# Interface edits in a minibinder against an HD domain-containing protein

The target was an HD domain-containing protein from an unclassified Bradyrhizobium.

Target sequence: MLTVVDADFLVKQYLGDTPRANHSRFVAHIMRELAPTFSASADLWEVVGLCHDLDYFHTSNNWSQHGLVTVSWLGDNIPVEAQHAIAAHDHRTGVQADTALADVLKTADAVAVIDERLGRAAILDADRTDSYAALRRQLG

Starting binder sequence: GLTYEDLKELRKNMQSFAEKFGSATLRLHLNKKGFTITLTLTDKNGNTSTFTVTGPTDADAFDFDDDFFDDDDGDLPITMTQKPNRKV

The predicted pose of the binder on its target:
Amino acid sequence: MLTVVDADFLVKQYLGDTPRANHSRFVAHIMRELAPTFSASADLWEVVGLCHDLDYFHTSNNWSQHGLVTVSWLGDNIPVEAQHAIAAHDHRTGVQADTALADVLKTADAVAVIDERLGRAAILDADRTDSYAALRRQLG
Amino acid sequence: GLTYEDLKELRKNMQSFAEKFGSATLRLHLNKKGFTITLTLTDKNGNTSTFTVTGPTDADAFDFDDDFFDDDDGDLPITMTQKPNRKV
Repeated sequence: MLTVVDADFLVKQYLGDTPRANHSRFVAHIMRELAPTFSASADLWEVVGLCHDLDYFHTSNNWSQHGLVTVSWLGDNIPVEAQHAIAAHDHRTGVQADTALADVLKTADAVAVIDERLGRAAILDADRTDSYAALRRQLG
Repeated sequence: GLTYEDLKELRKNMQSFAEKFGSATLRLHLNKKGFTITLTLTDKNGNTSTFTVTGPTDADAFDFDDDFFDDDDGDLPITMTQKPNRKV
């Protein structure tokens, strides 16, 4: 099973030093903070957030596969529930989001977009990456 | 910057959660200096998780000049709450 460290390395590998990587890390932080209420593994929910967009640049010409390609890359290194959540997080795949993990992922993703819209210039550069780590420590 | 479509997408996802698993509230407090986003999810047993983030507001953060952002006492509170729909 992927660890948070493994997932963050994959974010660096597939998304690089781009706003999409920062987005994925922010979604991961939201997911980790929300996991306890659902009696869920905070590590697993953070991994799901980190990984949900790994295929973003690969699927830019075929959004109906966005999330599905990530699941095909990760395979059994993430549990079936996580595979489903990532596959369902973009409605264009046609996979129905019917678990708490999937709906929370979609909600956290949308919150991250609002954060990006409000603070783009100040938040999406290198200082944002440090701010995400600081925010995670503050809330953890 | 922030658009109505961004808020509509969030509302849709919050409603999907609320219909199946509990309730969801988003509070956005937004002014010229900064913003605070608070997401609260509550399960069917009343257990609640809250995520809060605060950041500086970009000068170009707002894509719309309507009722949400015309009141500039320096504050624009937005609250969206979604609860389970009653079935007939």

None of these binders was made or assayed; all structures and outcomes are computed predictions.

## The sheet and the ends of the helix

The first candidate combined L41A and S49R. Binder Leu41, in strand 2, lay against target Leu34, Phe38 and Val104, while binder Ser49, in strand 3, hydrogen-bonded to target Thr37 and the Leu34 backbone. Predicted affinity was much lower than for the starting design, and no reliable binding mode emerged. Lost hydrophobic bulk or crowding by arginine could have been responsible.

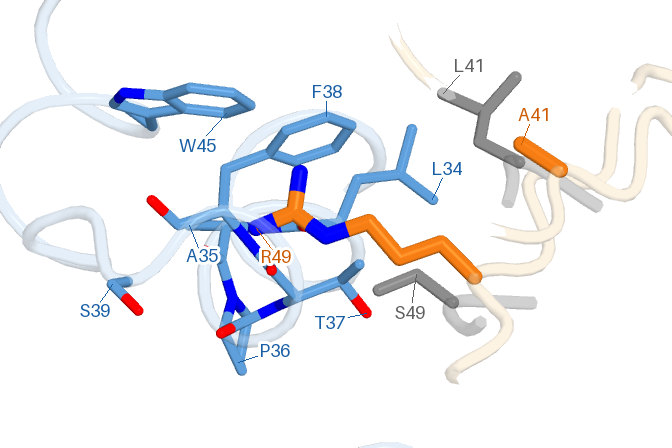
S49R and L41A overlaid on the earlier pose, with old side chains gray, new ones orange, and target residues including Leu34, Thr37 and Phe38 blue. Throughout, dashed lines are the polar contacts of just the one model drawn; the description keeps to bonds found in a majority of the models.

F21H replaced a helix 1 phenylalanine that rested on target Thr99, Ala100 and Asp103. The edit was expected to reduce affinity. Histidine kept those neighbors and hydrogen-bonded to Asp103 and the Thr99 backbone, but binder Ser49 lost its bond to target Leu34. The new bonds may not have repaid the cost of burying a more polar ring.

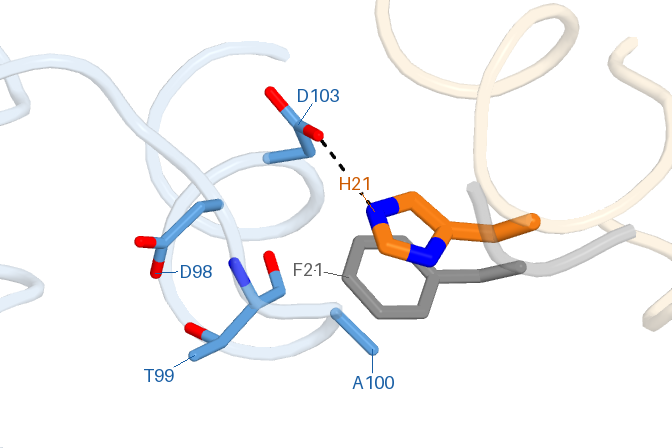
F21H beside target Thr99, Ala100 and Asp103.

L2P and F51H were tried together. Binder Leu2, in the N-terminal loop, touched target Ile114, Arg117 and Leu118; binder Phe51, in strand 3, covered target Phe26, His29, Ile30 and Glu33. The pair gave far lower predicted affinity, and the binder could not be placed with confidence. Either edit might have disrupted nonpolar packing.

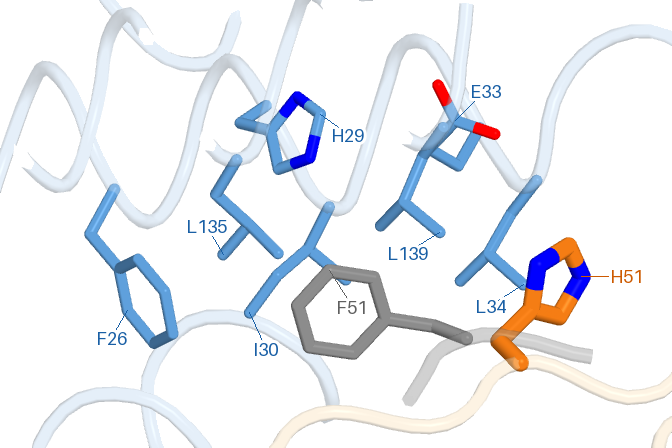
F51H overlaid on the earlier pose, near target Phe26, His29, Ile30 and Glu33.

In helix 1, K20R altered a lysine that formed a salt bridge with target Asp103 and a hydrogen bond to the Ala97 backbone. Predicted affinity was lower. Arginine preserved both and reached target Asp98, but binder Thr48 and Ser49 lost hydrogen bonds to target Thr37 and Leu34, respectively. The larger group perhaps disturbed how the sheet sat.

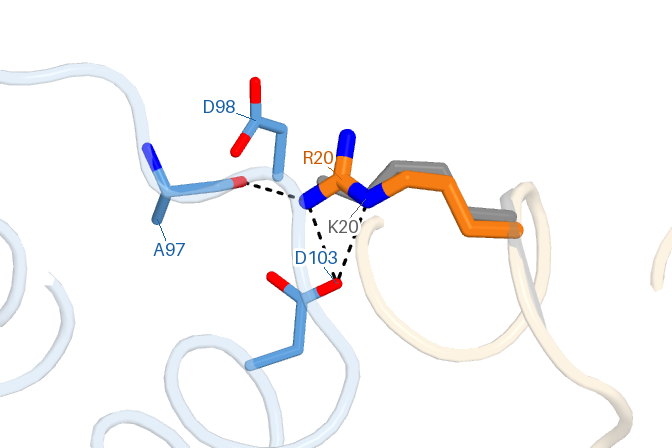
K20R with target Ala97, Asp98 and Asp103.

L2W changed only the binder leucine that met target Ile114, Arg117 and Leu118. It was expected to reduce affinity greatly. With no dependable pose to inspect, a poor fit of the bulky indole remained only a plausible explanation.

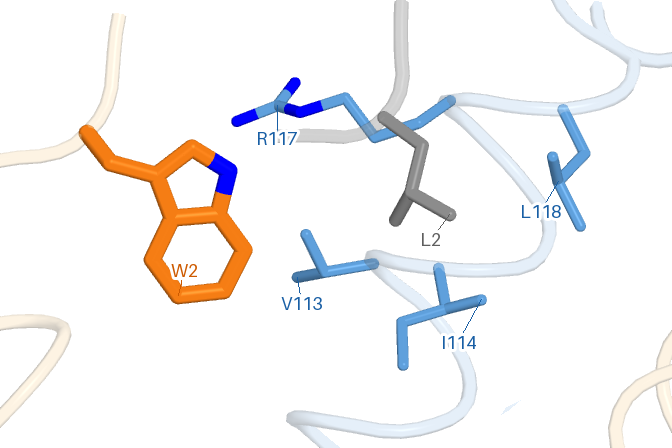
L2W superimposed on the earlier pose, near target Ile114, Arg117 and Leu118.

## The strands facing target Asp115 and Thr37

F35Y added a hydroxyl to a strand 2 ring lying against target Asp115 and Leu118. Predicted affinity was higher. Tyrosine retained the packing and hydrogen-bonded to Asp115, probably giving the partly covered carboxylate a useful partner. This candidate replaced the starting design as the best design so far, and later candidates carried F35Y.

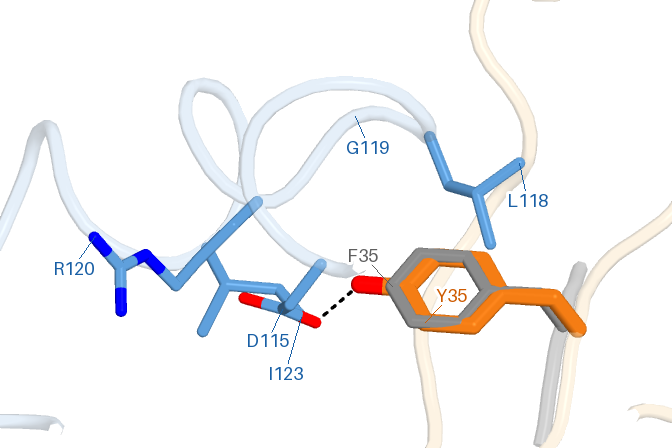
F35Y beside target Asp115 and Leu118.

Another candidate paired N13G with V53Y. Binder Asn13, in helix 1, packed and hydrogen-bonded with target Lys106 and Thr107; binder Val53, in strand 3, touched target Phe26. Relative to the best design so far, predicted affinity was much lower. Glycine kept only the backbone bond to Thr107, and tyrosine still met Phe26. Lost contacts, a less stable helix or the larger ring could each have contributed.

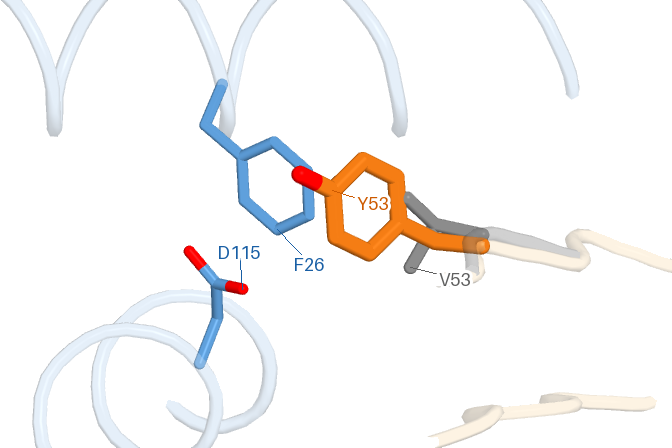
V53Y near target Phe26 and Asp115, with the old binder overlaid on the new pose.

V53H replaced the same valine beside target Phe26 and left predicted affinity about the same. Histidine maintained that contact and hydrogen-bonded to target Asp115, while binder Ile37 lost contact with target Ile114, possibly offsetting the gain. The edit was not kept.

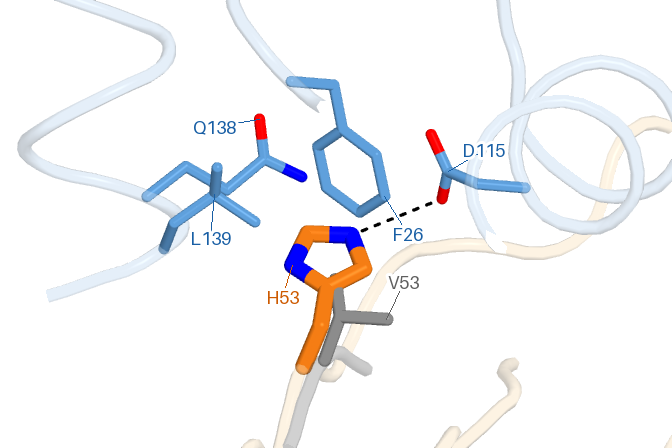
V53H with target Phe26 and Asp115.

S49V removed the hydroxyl of binder Ser49, which now touched target Leu34 and hydrogen-bonded with the side chain and backbone of Thr37. This was expected to reduce affinity sharply. Valine touched both residues without hydrogen bonding, suggesting that packing could not replace the serine's polar network.

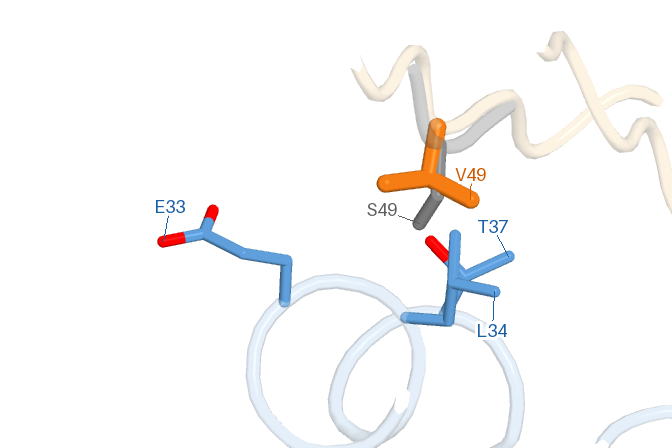
S49V near target Leu34 and Thr37, with the old binder overlaid on the new pose.

## Strand 3 and the interface rim

P56Y exchanged a strand 3 proline that only grazed target Leu118 and Gly119. Predicted affinity was essentially unchanged. Tyrosine remained equally peripheral, apparently adding little, and was not retained.

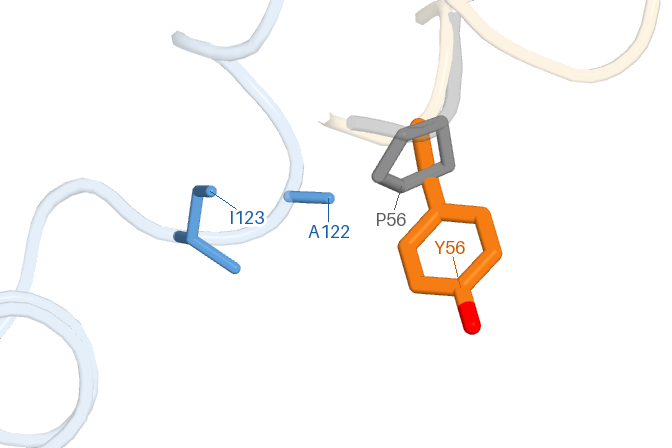
P56Y near target Ala122 and Ile123.

On the same strand, T50Q lengthened a residue in marginal contact with target Leu34. No appreciable effect on affinity was expected. Glutamine engaged Leu34 no more closely, which probably explained the tolerance, and threonine stayed.

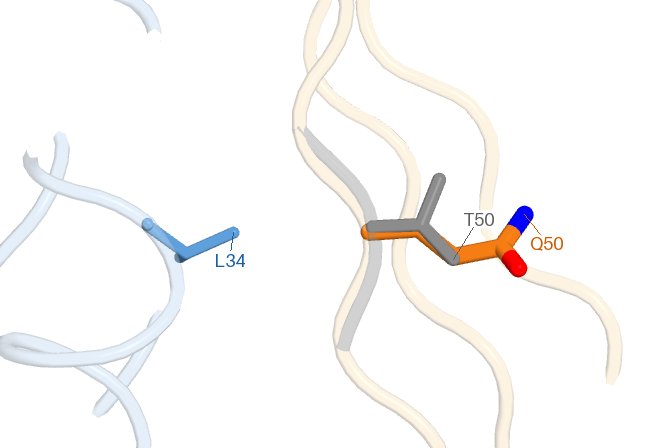
T50Q beside target Leu34.

D6Y and T57V came together. Binder Asp6, in helix 1, formed a salt bridge with target Arg117, whereas binder loop residue Thr57 scarcely reached target Leu118. Predicted affinity was far lower. Tyrosine lay on target Val113 and Ile114 instead, valine stayed marginal, and binder Leu2 lost contact with target Arg117 and Leu118. The missing salt bridge was a plausible cause, although neither edit was tried alone.

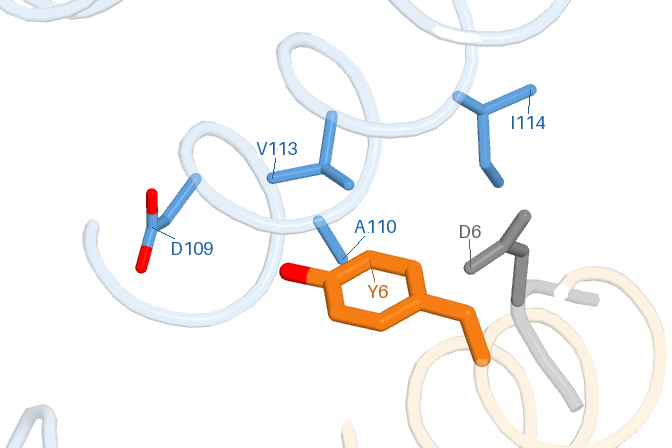
D6Y near target Val113 and Ile114, with the old binder superimposed on the new pose.

V53E put an acid in place of the binder valine adjoining target Phe26. Much lower affinity was predicted. Glutamate still touched Phe26 but brought its charge close to target Asp115. Because histidine had been tolerated here, repulsion seemed a likelier cause than size.

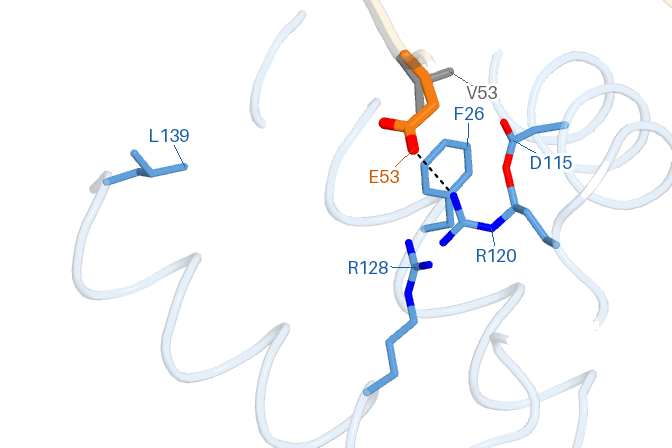
V53E with target Phe26, Asp115 and Arg120.

T52Y enlarged a strand 3 residue that merely brushed target Leu139. Predicted affinity was comparable to that of the best design so far. The pose shifted, but tyrosine found no lasting target contact and so presumably contributed little; it was not adopted.

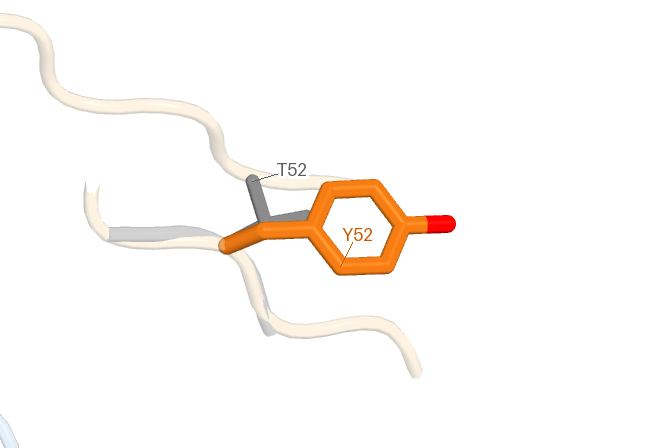
T52Y, with the old binder overlaid on the new pose and no target residue near enough to draw.

D58V altered a binder loop residue whose backbone hydrogen-bonded to that of target Leu118. Affinity was expected to stay about level. The bond persisted, probably because it needed no particular side chain, and new packing against target Leu118 and Gly119 brought no evident benefit. Aspartate was retained.

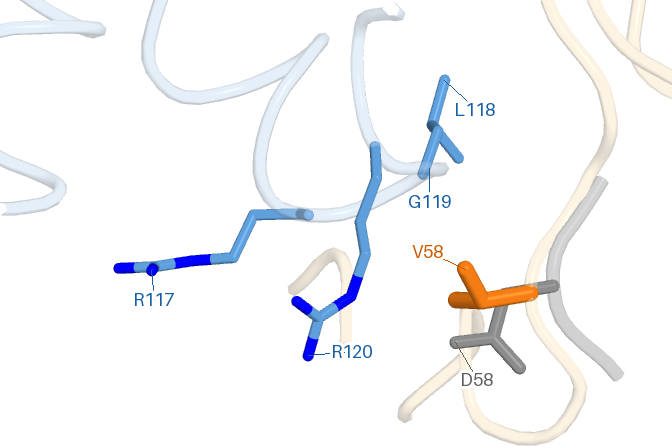
D58V beside target Leu118 and Gly119.

## The helix face and strand 2

F17L shrank a helix 1 side chain seated against target Phe38, Asp103 and Val104. Predicted affinity was much lower. Leucine reached the same residues, but the pose moved, and binder Asn13 and Lys20 lost hydrogen bonds to target Thr107 and Ala97, respectively. The aromatic ring may have held the helix in position.

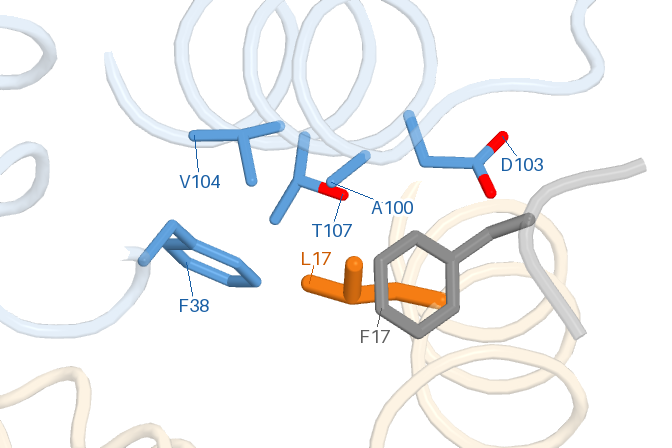
F17L among target Phe38, Asp103 and Val104.

L10F was combined with L39M. Binder Leu10, in helix 1, contacted target Ala110, Val111 and Ile114; binder Leu39, in strand 2, met target Thr107. The edits were expected to reduce affinity greatly. Phenylalanine additionally reached Thr107 and methionine Val111, but the pose shifted and binder Asn13 lost its hold on target Thr107. Crowding by either replacement was a possible cause.

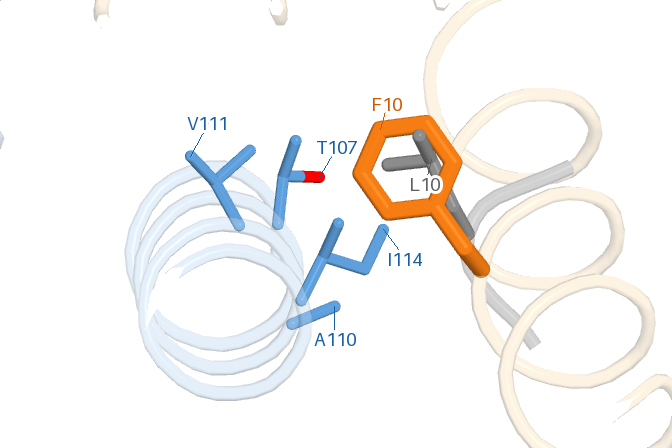
L10F with target Thr107, Ala110, Val111 and Ile114.

N13S shortened the helix residue that hydrogen-bonded with target Lys106 and Thr107. Lower affinity was predicted. Serine touched both and bonded to Thr107, but the bond to the Lys106 backbone disappeared, suggesting that asparagine's reach mattered. Glycine had also lacked this bond.

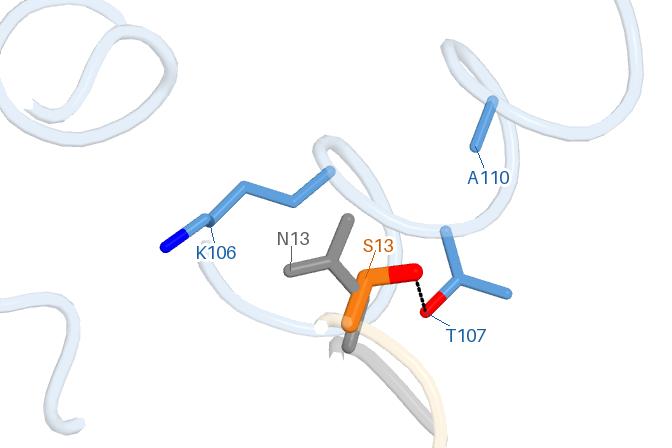
N13S beside target Lys106 and Thr107.

D43S and D71V each removed a negative charge. Binder Asp43, in strand 2, leaned on target Thr37, while binder loop residue Asp71 had no consistent target contact. The pair was expected to enhance affinity, and both edits were kept. Serine hydrogen-bonded to the Thr37 backbone and touched target Thr37 and Phe38; valine made no steady contact. Target Phe38 also gained contact with binder Phe21 and lost it with binder Leu41. A closer fit around the serine was plausible, but the edits' contributions were not separated.

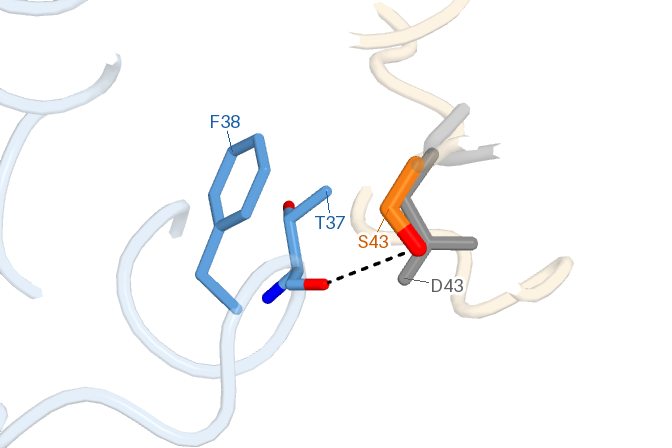
D43S with target Thr37 and Phe38.

## The whole interface

The best design overall carried F35Y, D43S and D71V, with a confidently modelled interface and higher predicted affinity than the starting design.

Final binder sequence: GLTYEDLKELRKNMQSFAEKFGSATLRLHLNKKGYTITLTLTSKNGNTSTFTVTGPTDADAFDFDDDFFDVDDGDLPITMTQKPNRKV

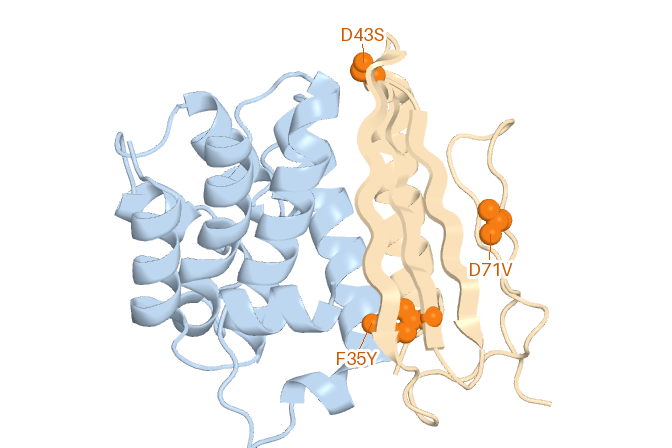
The final complex, with the target pale blue, the binder pale orange, and side chains differing from the start as orange spheres.

The predictions favored a closely fitted hydrophobic surface. Binder Phe17 and Phe21 supplied nonpolar rings near target Phe38, Ala100 and Val104, and binder Leu2 suited the patch around target Ile114 and Leu118. Binder Leu10, Leu39, Leu41 and Phe51 extended this surface, although they were edited only in pairs.

Among polar groups, the predictions favored binder Tyr35 as a hydrogen-bond donor to target Asp115, binder Asn13 against the backbone of target Lys106, and binder Lys20 opposite target Asp103. Small hydroxyl side chains suited target Thr37, at binder position 49 and, less certainly, 43. The salt bridge from binder Asp6 to target Arg117 also appeared worth preserving.

The predictions disfavored an acid at binder position 53 near target Asp115, tryptophan at position 2, a smaller or more polar replacement for the helix phenylalanines, and trading hydrogen bonds for packing. Single edits at binder rim positions 50, 52, 56 and 58 made little difference to predicted affinity.